Designing a minibinder against a DUF1272 protein

A cysteine, the second of an adjacent pair, sits in a loop of the target, a bacterial DUF1272 domain-containing protein. The site also takes in neighbouring aspartates, a helical patch of acidic and nonpolar residues, and a long C-terminal loop.

Target sequence: MSPAPIPSATATRWPERSRSMLELRPNCECCDRDLPPASPDARICTFECTFCADCTDEILGGICPNCGGNLVARPIRPAGALLRHPPSSQRVLKTNGCPSEAR

Starting sequence of the 92-residue binder: QNHHHDHFKSEAEQRAVIRVARRVIIAFARKNRRQGGGSAAQRARRKRRMQRELWRLVRREVRRLARRNGISLRAALRQGRMLVRNVFRNYQ

Predicted structure:
Amino acid sequence: MSPAPIPSATATRWPERSRSMLELRPNCECCDRDLPPASPDARICTFECTFCADCTDEILGGICPNCGGNLVARPIRPAGALLRHPPSSQRVLKTNGCPSEAR
Amino acid sequence: QNHHHDHFKSEAEQRAVIRVARRVIIAFARKNRRQGGGSAAQRARRKRRMQRELWRLVRREVRRLARRNGISLRAALRQGRMLVRNVFRNYQ
């Protein structure tokens, strides 16, 4: 659907439903530590692969082992928004572990 | 003896082993923050020493967890060894 009339003052852009929502994944892919939405310790790459701060700092050196991009603090979704947009329940775990940062 | 215990009984058991092993790995990494320098031979010796020491520590804690929780010792050790090997895959 191209821009709609009612949101047409806003429809010069894609409708809100056509955007990807930031996926809030439940755990560190390296160590399986829980990273609930409010956790300040979650780190993500541009593809939203998710790691805890400890693994990021001590093993990964700030670099996503999946894409090679940087890891940054994950934004905290407010409680009200969590009701409308709940976090992901799918756990991803690198059962072989995470390699040390590349040299 | 029933060798069905060569595997984890559940994903929860596997996750528990990974969590314990990773805690040891993180503590080890903090204690041994990258020490640069040295010849290629010196770096290779350091890598081997670190890998042996880390495996000893991980093995100990993973065995303890497995025994306390009735987790297959063989599966737990295999998991722990895999994690340790992977830590050093890109280590120079």

All structures and binding outcomes here are computed predictions, with none measured. Each mutant is made from the best design so far and compared with it. Substitutions are always in the binder and are carried forward only where stated.

1. Problem: Can you tell me if threonine in place of Gln79, with isoleucine in place of Val87, compromises binding? Solution: Yes, predicted binding is compromised. These helix 3 positions lose their hydrogen bonds to the target backbone at Thr95 and Ser100, respectively. Ile87 reaches target Ile59 and binder Arg22 picks up target Cys98, but these gains apparently fall short. Neither substitution can be blamed alone.

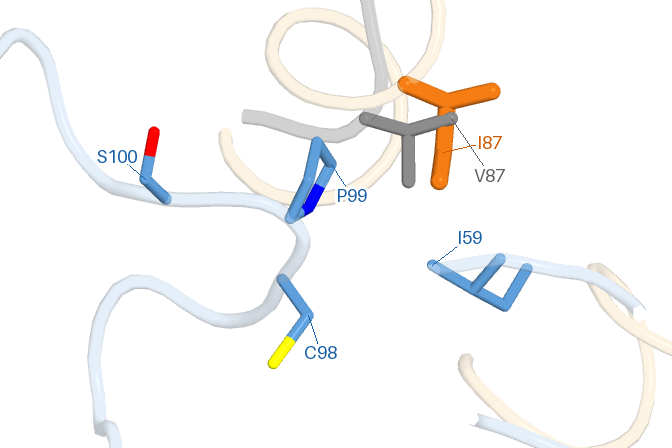
Isoleucine (new, orange) in place of Val87 (old, gray), with target Ile59, Cys98, Pro99 and Ser100 in blue. In every panel, a dashed line is a polar contact in that particular model; the text follows the consensus of the predictions, so the two can differ.

2. Problem: What is your verdict on alanine in place of Asn86, with leucine in place of Val87: help, hindrance or neither? Solution: A large help to predicted binding, and both are carried forward. In helix 3, position 86 trades hydrogen bonds to the backbone of target Asn96 and Gly97 for a snug fit against Gly97. Position 87 trades its backbone bond with target Ser100 for contact with Ile59. Binder Arg22 also reaches Ile59 and bonds to the target backbone at Cys30 and Gly97. Better nonpolar packing may explain the gain, but credit belongs to the pair.

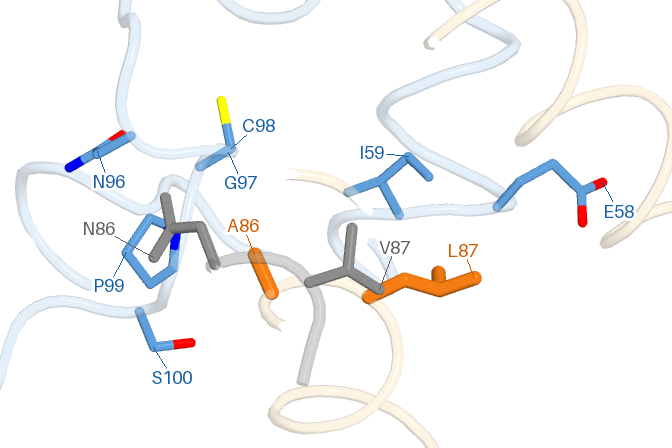
Alanine and leucine in place of Asn86 and Val87, with target Ile59, Asn96, Gly97 and Ser100.

3. Problem: Is binding lower or higher with serine in place of Gln14? Solution: Much lower, as modelled. Gln14, in helix 1, rests against target Thr95, which serine only grazes. Binder Arg22 and Ala86 also lose their hold on target Gly97. The longer side chain probably helps steady the target's C-terminal loop.

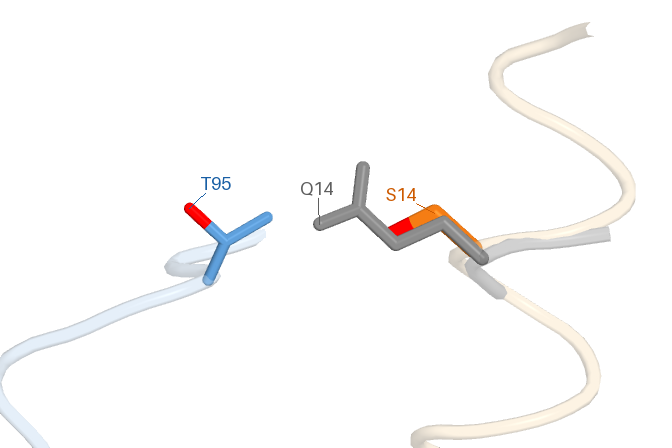
Serine in place of Gln14, with target Thr95.

4. Problem: If built, would a mutant with phenylalanine in place of Arg19 and valine in place of Arg30 beat the best design so far? Solution: Probably not; it is predicted to fall far short. In helix 1, Arg19 grips target Asp32 through a salt bridge and a bond to its backbone, while Arg30 pairs with target Asp54 and touches Glu58. The mutant cannot be placed reliably. Losing positive charge opposite these acids is a plausible cause, though the two substitutions are not separated.

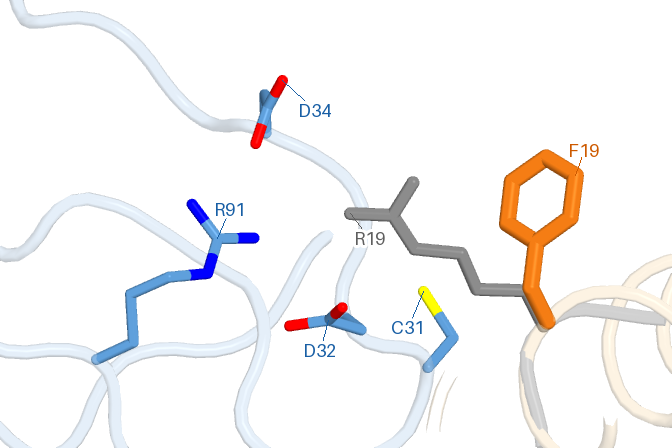
Phenylalanine in place of Arg19, laid onto the earlier design's pose, with target Cys31, Asp32, Asp34 and Arg91.

5. Problem: Where does the mutant with methionine in place of Arg22 stand relative to the best design so far? Solution: Far ahead in predicted binding, and it is carried forward. This helix 1 arginine bonds to the backbone of target Cys30 and Gly97 and touches Cys31 and Ile59. Methionine simply nestles against Cys30 and Cys31, suggesting that the cysteine pair prefers a nonpolar neighbour to a charged one. Elsewhere, binder Arg30 gains a salt bridge to target Glu58, and Leu87 gains packing and a backbone bond with target Ser100. Binder Ile26 and Leu83 let go of target Ile59 and Gly97, respectively.

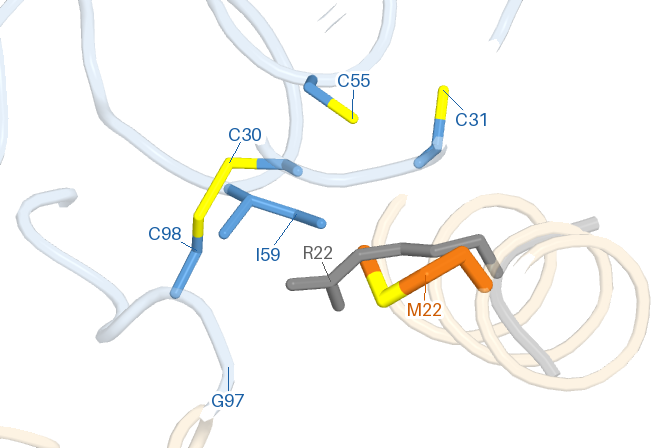
Methionine in place of Arg22, with target Cys30, Cys31, Ile59 and Gly97.

6. Problem: Does isoleucine in place of Ala29, with tyrosine in place of Arg30, compromise binding? Solution: Yes, modelled binding suffers. Both helix 1 positions still touch target Glu58, but tyrosine cannot keep the salt bridges to target Asp54 and Glu58, and binder Arg33 loses its own to Glu58. The combined loss of charge pairing, or the added bulk, may be responsible.

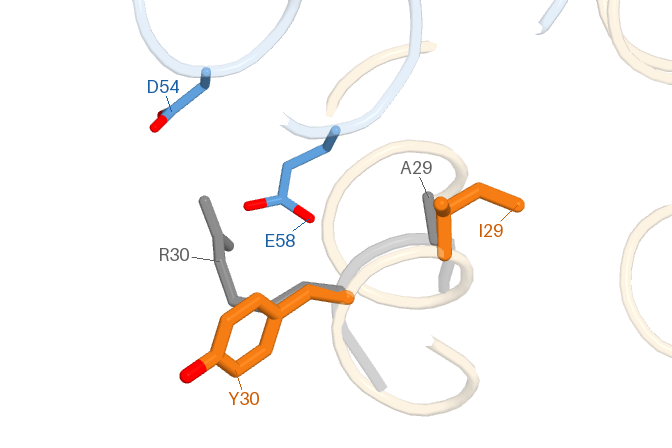
Isoleucine and tyrosine in place of Ala29 and Arg30, with target Asp54 and Glu58.

7. Problem: Is threonine in place of Met82 a help, a hindrance or neither? Solution: Neither, really, in the prediction. Both side chains lean on target Asn96 from helix 3, so this contact seems not to need methionine's length or sulfur.

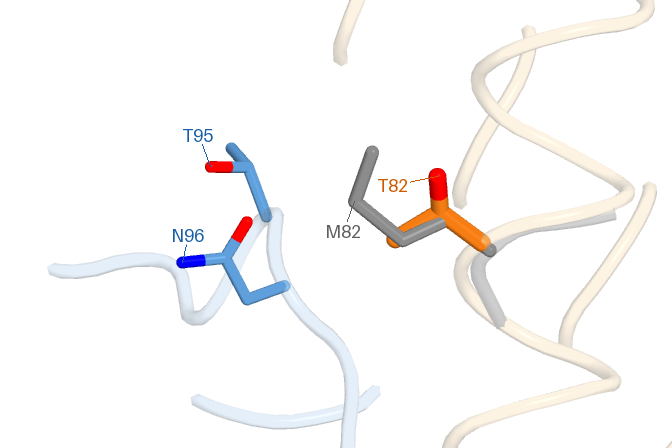
Threonine in place of Met82, with target Thr95 and Asn96.

8. Problem: Is binding lower or higher with valine in place of Ile26 and phenylalanine in place of Gln79? Solution: It is predicted to be far lower. Position 26, in helix 1, keeps target Asp54 and Glu58 but exchanges Cys55 for Ile59. Phe79 lies against target Thr95 without glutamine's bond to its backbone, and binder Ile18 loses contact with that threonine. The ring may crowd the loop, although valine could share the blame.

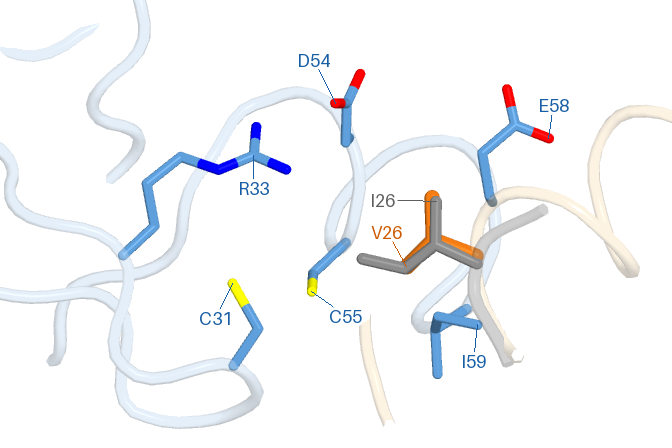
Valine in place of Ile26, with target Asp54, Cys55, Glu58 and Ile59.

9. Problem: Would a mutant with glutamine in place of Arg34 beat the best design so far? Solution: Probably not; they are expected to be even. This binder loop arginine only brushes target Arg103, and glutamine finds no lasting partner, so little seems to be at stake.

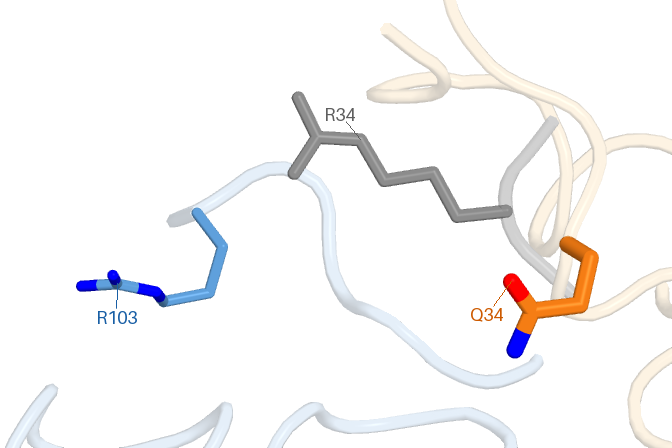
Glutamine in place of Arg34, with target Arg103.

10. Problem: Where does the mutant with glutamine in place of Arg33 and aspartate in place of Ala86 stand? Solution: Behind the best design so far in predicted binding. At binder loop position 33, a salt bridge to target Glu58 dwindles to a faint touch. Asp86 keeps target Gly97, adds Asn96 and bonds to the Cys98 backbone, while binder Arg89 meets target Pro99. The lost bridge, or the cost of partly burying aspartate's charge, may outweigh these additions.

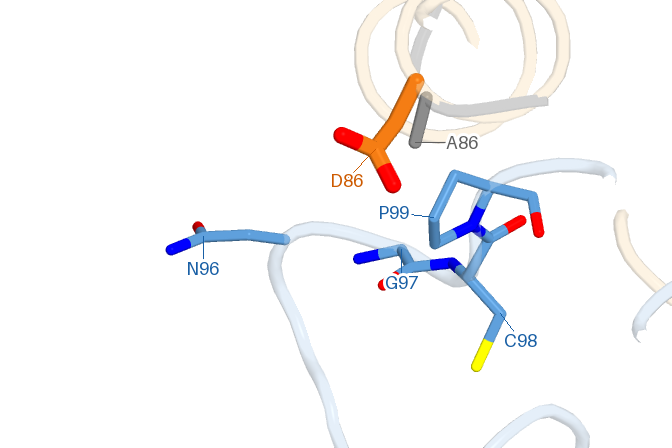
Aspartate in place of Ala86, with target Asn96 through Pro99.

11. Problem: Can you tell me if phenylalanine in place of Met22 compromises binding? Solution: No, predicted binding is intact, though no better. The ring keeps target Cys30 and Cys31 and adds Cys55, while binder Ile18 and Ile26 reach target Cys31 and Ile59, respectively. Nonpolar character appears to matter more here than exact shape.

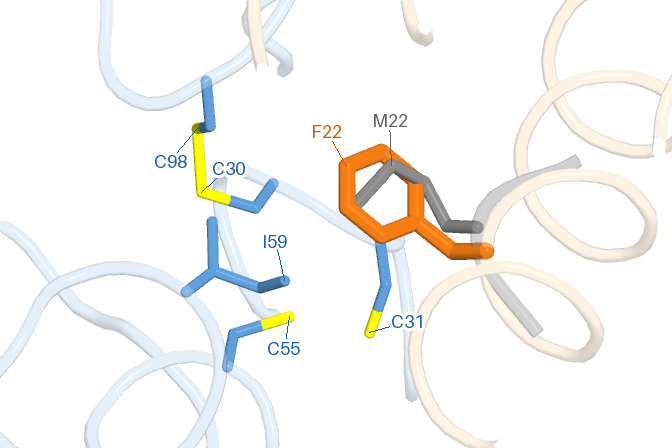
Phenylalanine in place of Met22, with target Cys30, Cys31 and Cys55.

12. Problem: What is your verdict on valine in place of Arg89: help, hindrance or neither? Solution: Neither, as computed. Arg89, in helix 3, only skims target Asn96 and Pro99, and valine makes no persistent contact. The position seems peripheral.

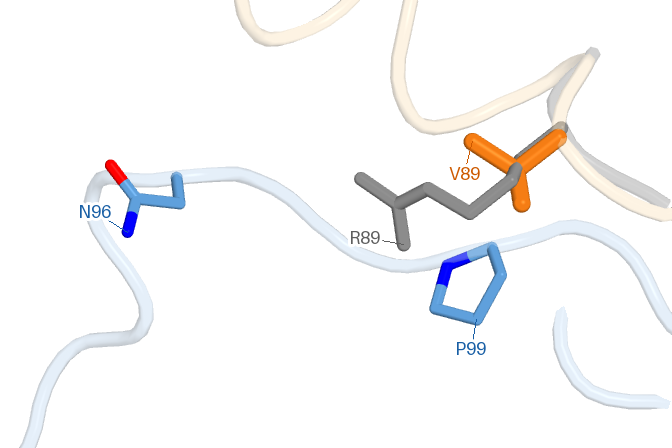
Valine in place of Arg89, with target Asn96 and Pro99.

13. Problem: Is binding lower or higher with valine in place of Arg15 and methionine in place of Arg89? Solution: Far lower in the prediction. Arg15, in helix 1, forms a salt bridge with target Asp32 and lies against target Arg91 despite their like charges. The mutant has no trustworthy placement. Since Arg89 hardly meets the target and tolerates valine, suspicion falls on position 15.

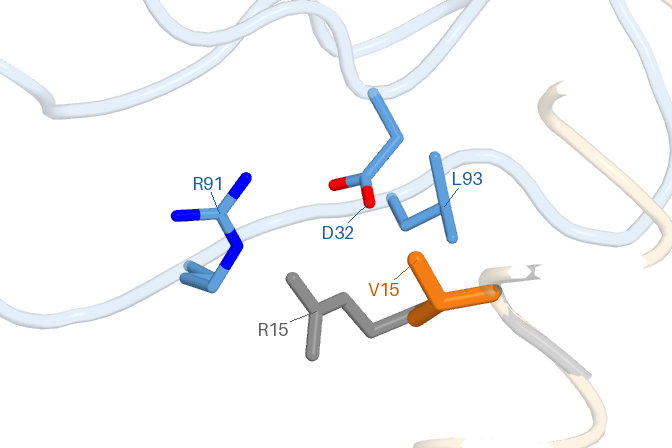
Valine in place of Arg15, laid onto the earlier design's pose, with target Asp32, Arg91 and Leu93.

14. Problem: Would a mutant with only methionine in place of Arg15 beat the best design so far? Solution: Probably not; it is expected to fall far short. This substitution alone leaves the binder's position on the target uncertain. Methionine offers much of arginine's reach without its charge, which points to the salt bridge with target Asp32 as the important feature.

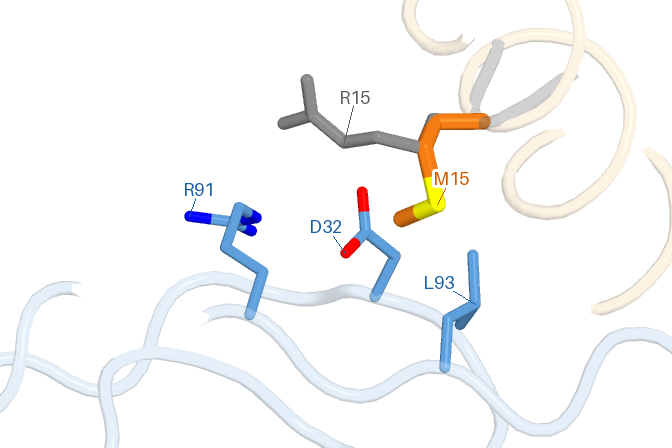
Methionine in place of Arg15, laid onto the earlier design's pose, with target Asp32, Arg91 and Leu93.

15. Problem: Where does the mutant with phenylalanine in place of Leu87 and arginine in place of Asn90 stand? Solution: Level with the best design so far, as modelled. Phe87 preserves leucine's contacts with target Ile59 and Ser100, backbone bond included. Binder loop position 90 goes from glancing contacts to resting on target Pro99 and pairing with Glu101. That salt bridge may be too exposed to water to add much.

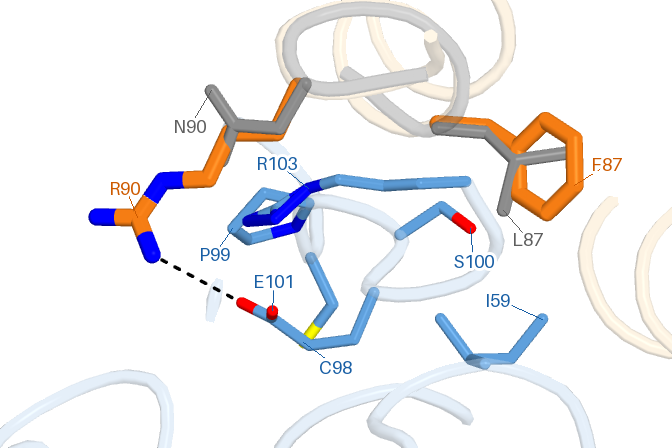
Phenylalanine and arginine in place of Leu87 and Asn90, with target Ile59, Pro99, Ser100 and Glu101.

16. Problem: Does alanine in place of Arg30 compromise binding? Solution: No, computed binding is essentially unchanged. The salt bridges to target Asp54 and Glu58 vanish, but alanine still touches Glu58 and binder Ile26 gains target Cys31. These bridges look dispensable, so their loss alone is unlikely to explain mutants 4 and 6.

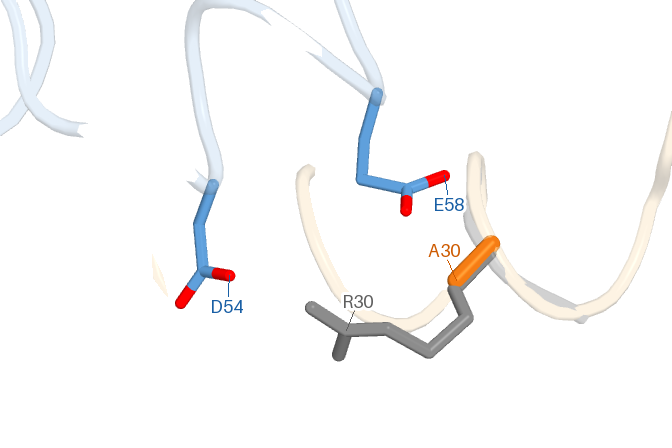
Alanine in place of Arg30, with target Asp54 and Glu58.

17. Problem: Is glutamine in place of Arg15, with phenylalanine in place of Met82, a help, a hindrance or neither? Solution: A severe hindrance to predicted binding. Arg15 pairs with target Asp32 and Met82 touches target Asn96, whereas the mutant settles into no dependable arrangement. Neutral glutamine probably cannot replace the salt bridge, though the ring at position 82 may contribute.

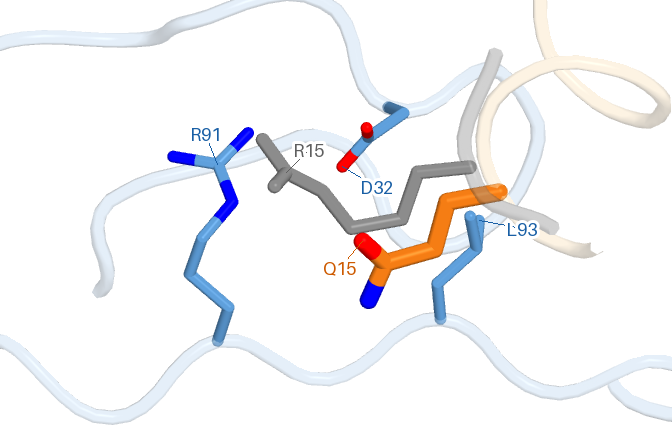
Glutamine in place of Arg15, laid onto the earlier design's pose, with target Asp32, Arg91 and Leu93.

18. Problem: Is binding lower or higher with serine in place of Gln79? Solution: Neither; it is predicted to be about the same. Serine gives up the hydrogen bond to the backbone of target Thr95, while binder Ile26 gains target Ile59. Losing that bond is therefore probably not enough to explain mutants 1 and 8.

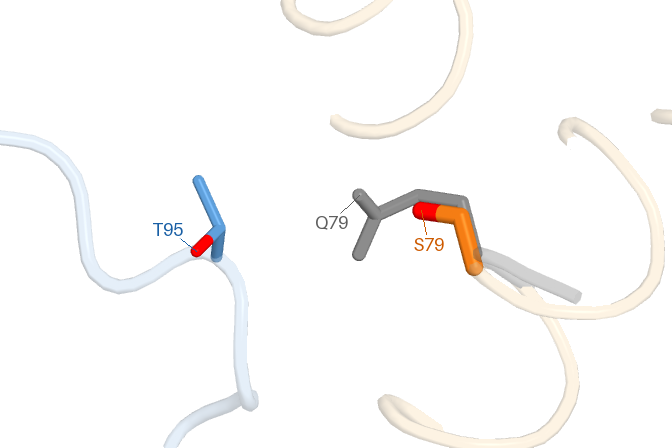
Serine in place of Gln79, with target Thr95.

19. Problem: If built, would a mutant with phenylalanine in place of Ala86 beat the best design so far? Solution: Probably not; the prediction has them even. Alanine touches target Gly97, while the ring spreads from Asn96 to Pro99. The contacts do not explain why wider coverage brings no gain.

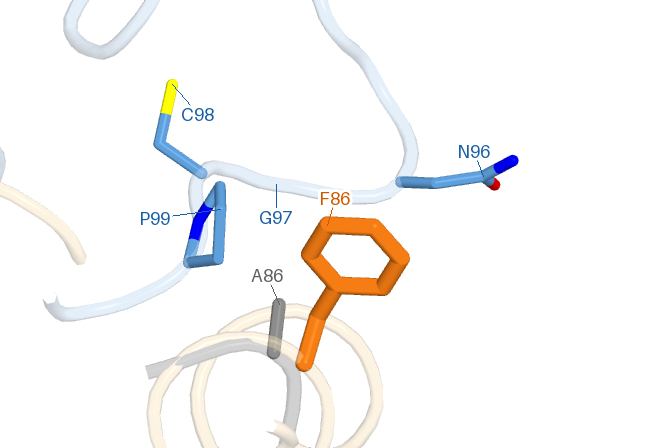
Phenylalanine in place of Ala86, with target Asn96 through Pro99.

The best design overall is mutant 5, predicted to bind far better than the start, with a confidently modelled interface. It carries methionine in place of Arg22, alanine in place of Asn86 and leucine in place of Val87.

Final sequence: QNHHHDHFKSEAEQRAVIRVAMRVIIAFARKNRRQGGGSAAQRARRKRRMQRELWRLVRREVRRLARRNGISLRAALRQGRMLVRALFRNYQ

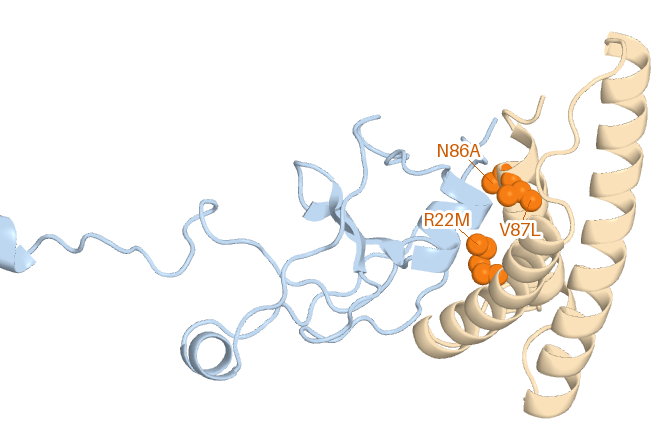
The final complex, with the target pale blue, the binder pale orange and side chains that differ from the start as orange spheres.

Against this target, the predictions favor a binder whose helix 1 sets positive charge beside nonpolar packing. Arg15 and probably Arg19 anchor it at target Asp32, while Gln14 and Ile18 support target Thr95. Position 22 does best with methionine or phenylalanine against the target's cysteine pair. In helix 3, the favored combination is nonpolar: alanine or phenylalanine at 86 over target Gly97, and leucine or phenylalanine at 87 against target Ile59. Binder Ile26 and Arg33, facing the target's acidic helical patch, seem worth keeping, though that evidence comes from paired substitutions.

Binder positions 30, 34, 79, 82 and 89 each tolerate a smaller residue. The predictions argue against removing the charge at 15, shortening Gln14 to serine or leaving arginine against the cysteine pair, and they give no reason to add contacts for their own sake.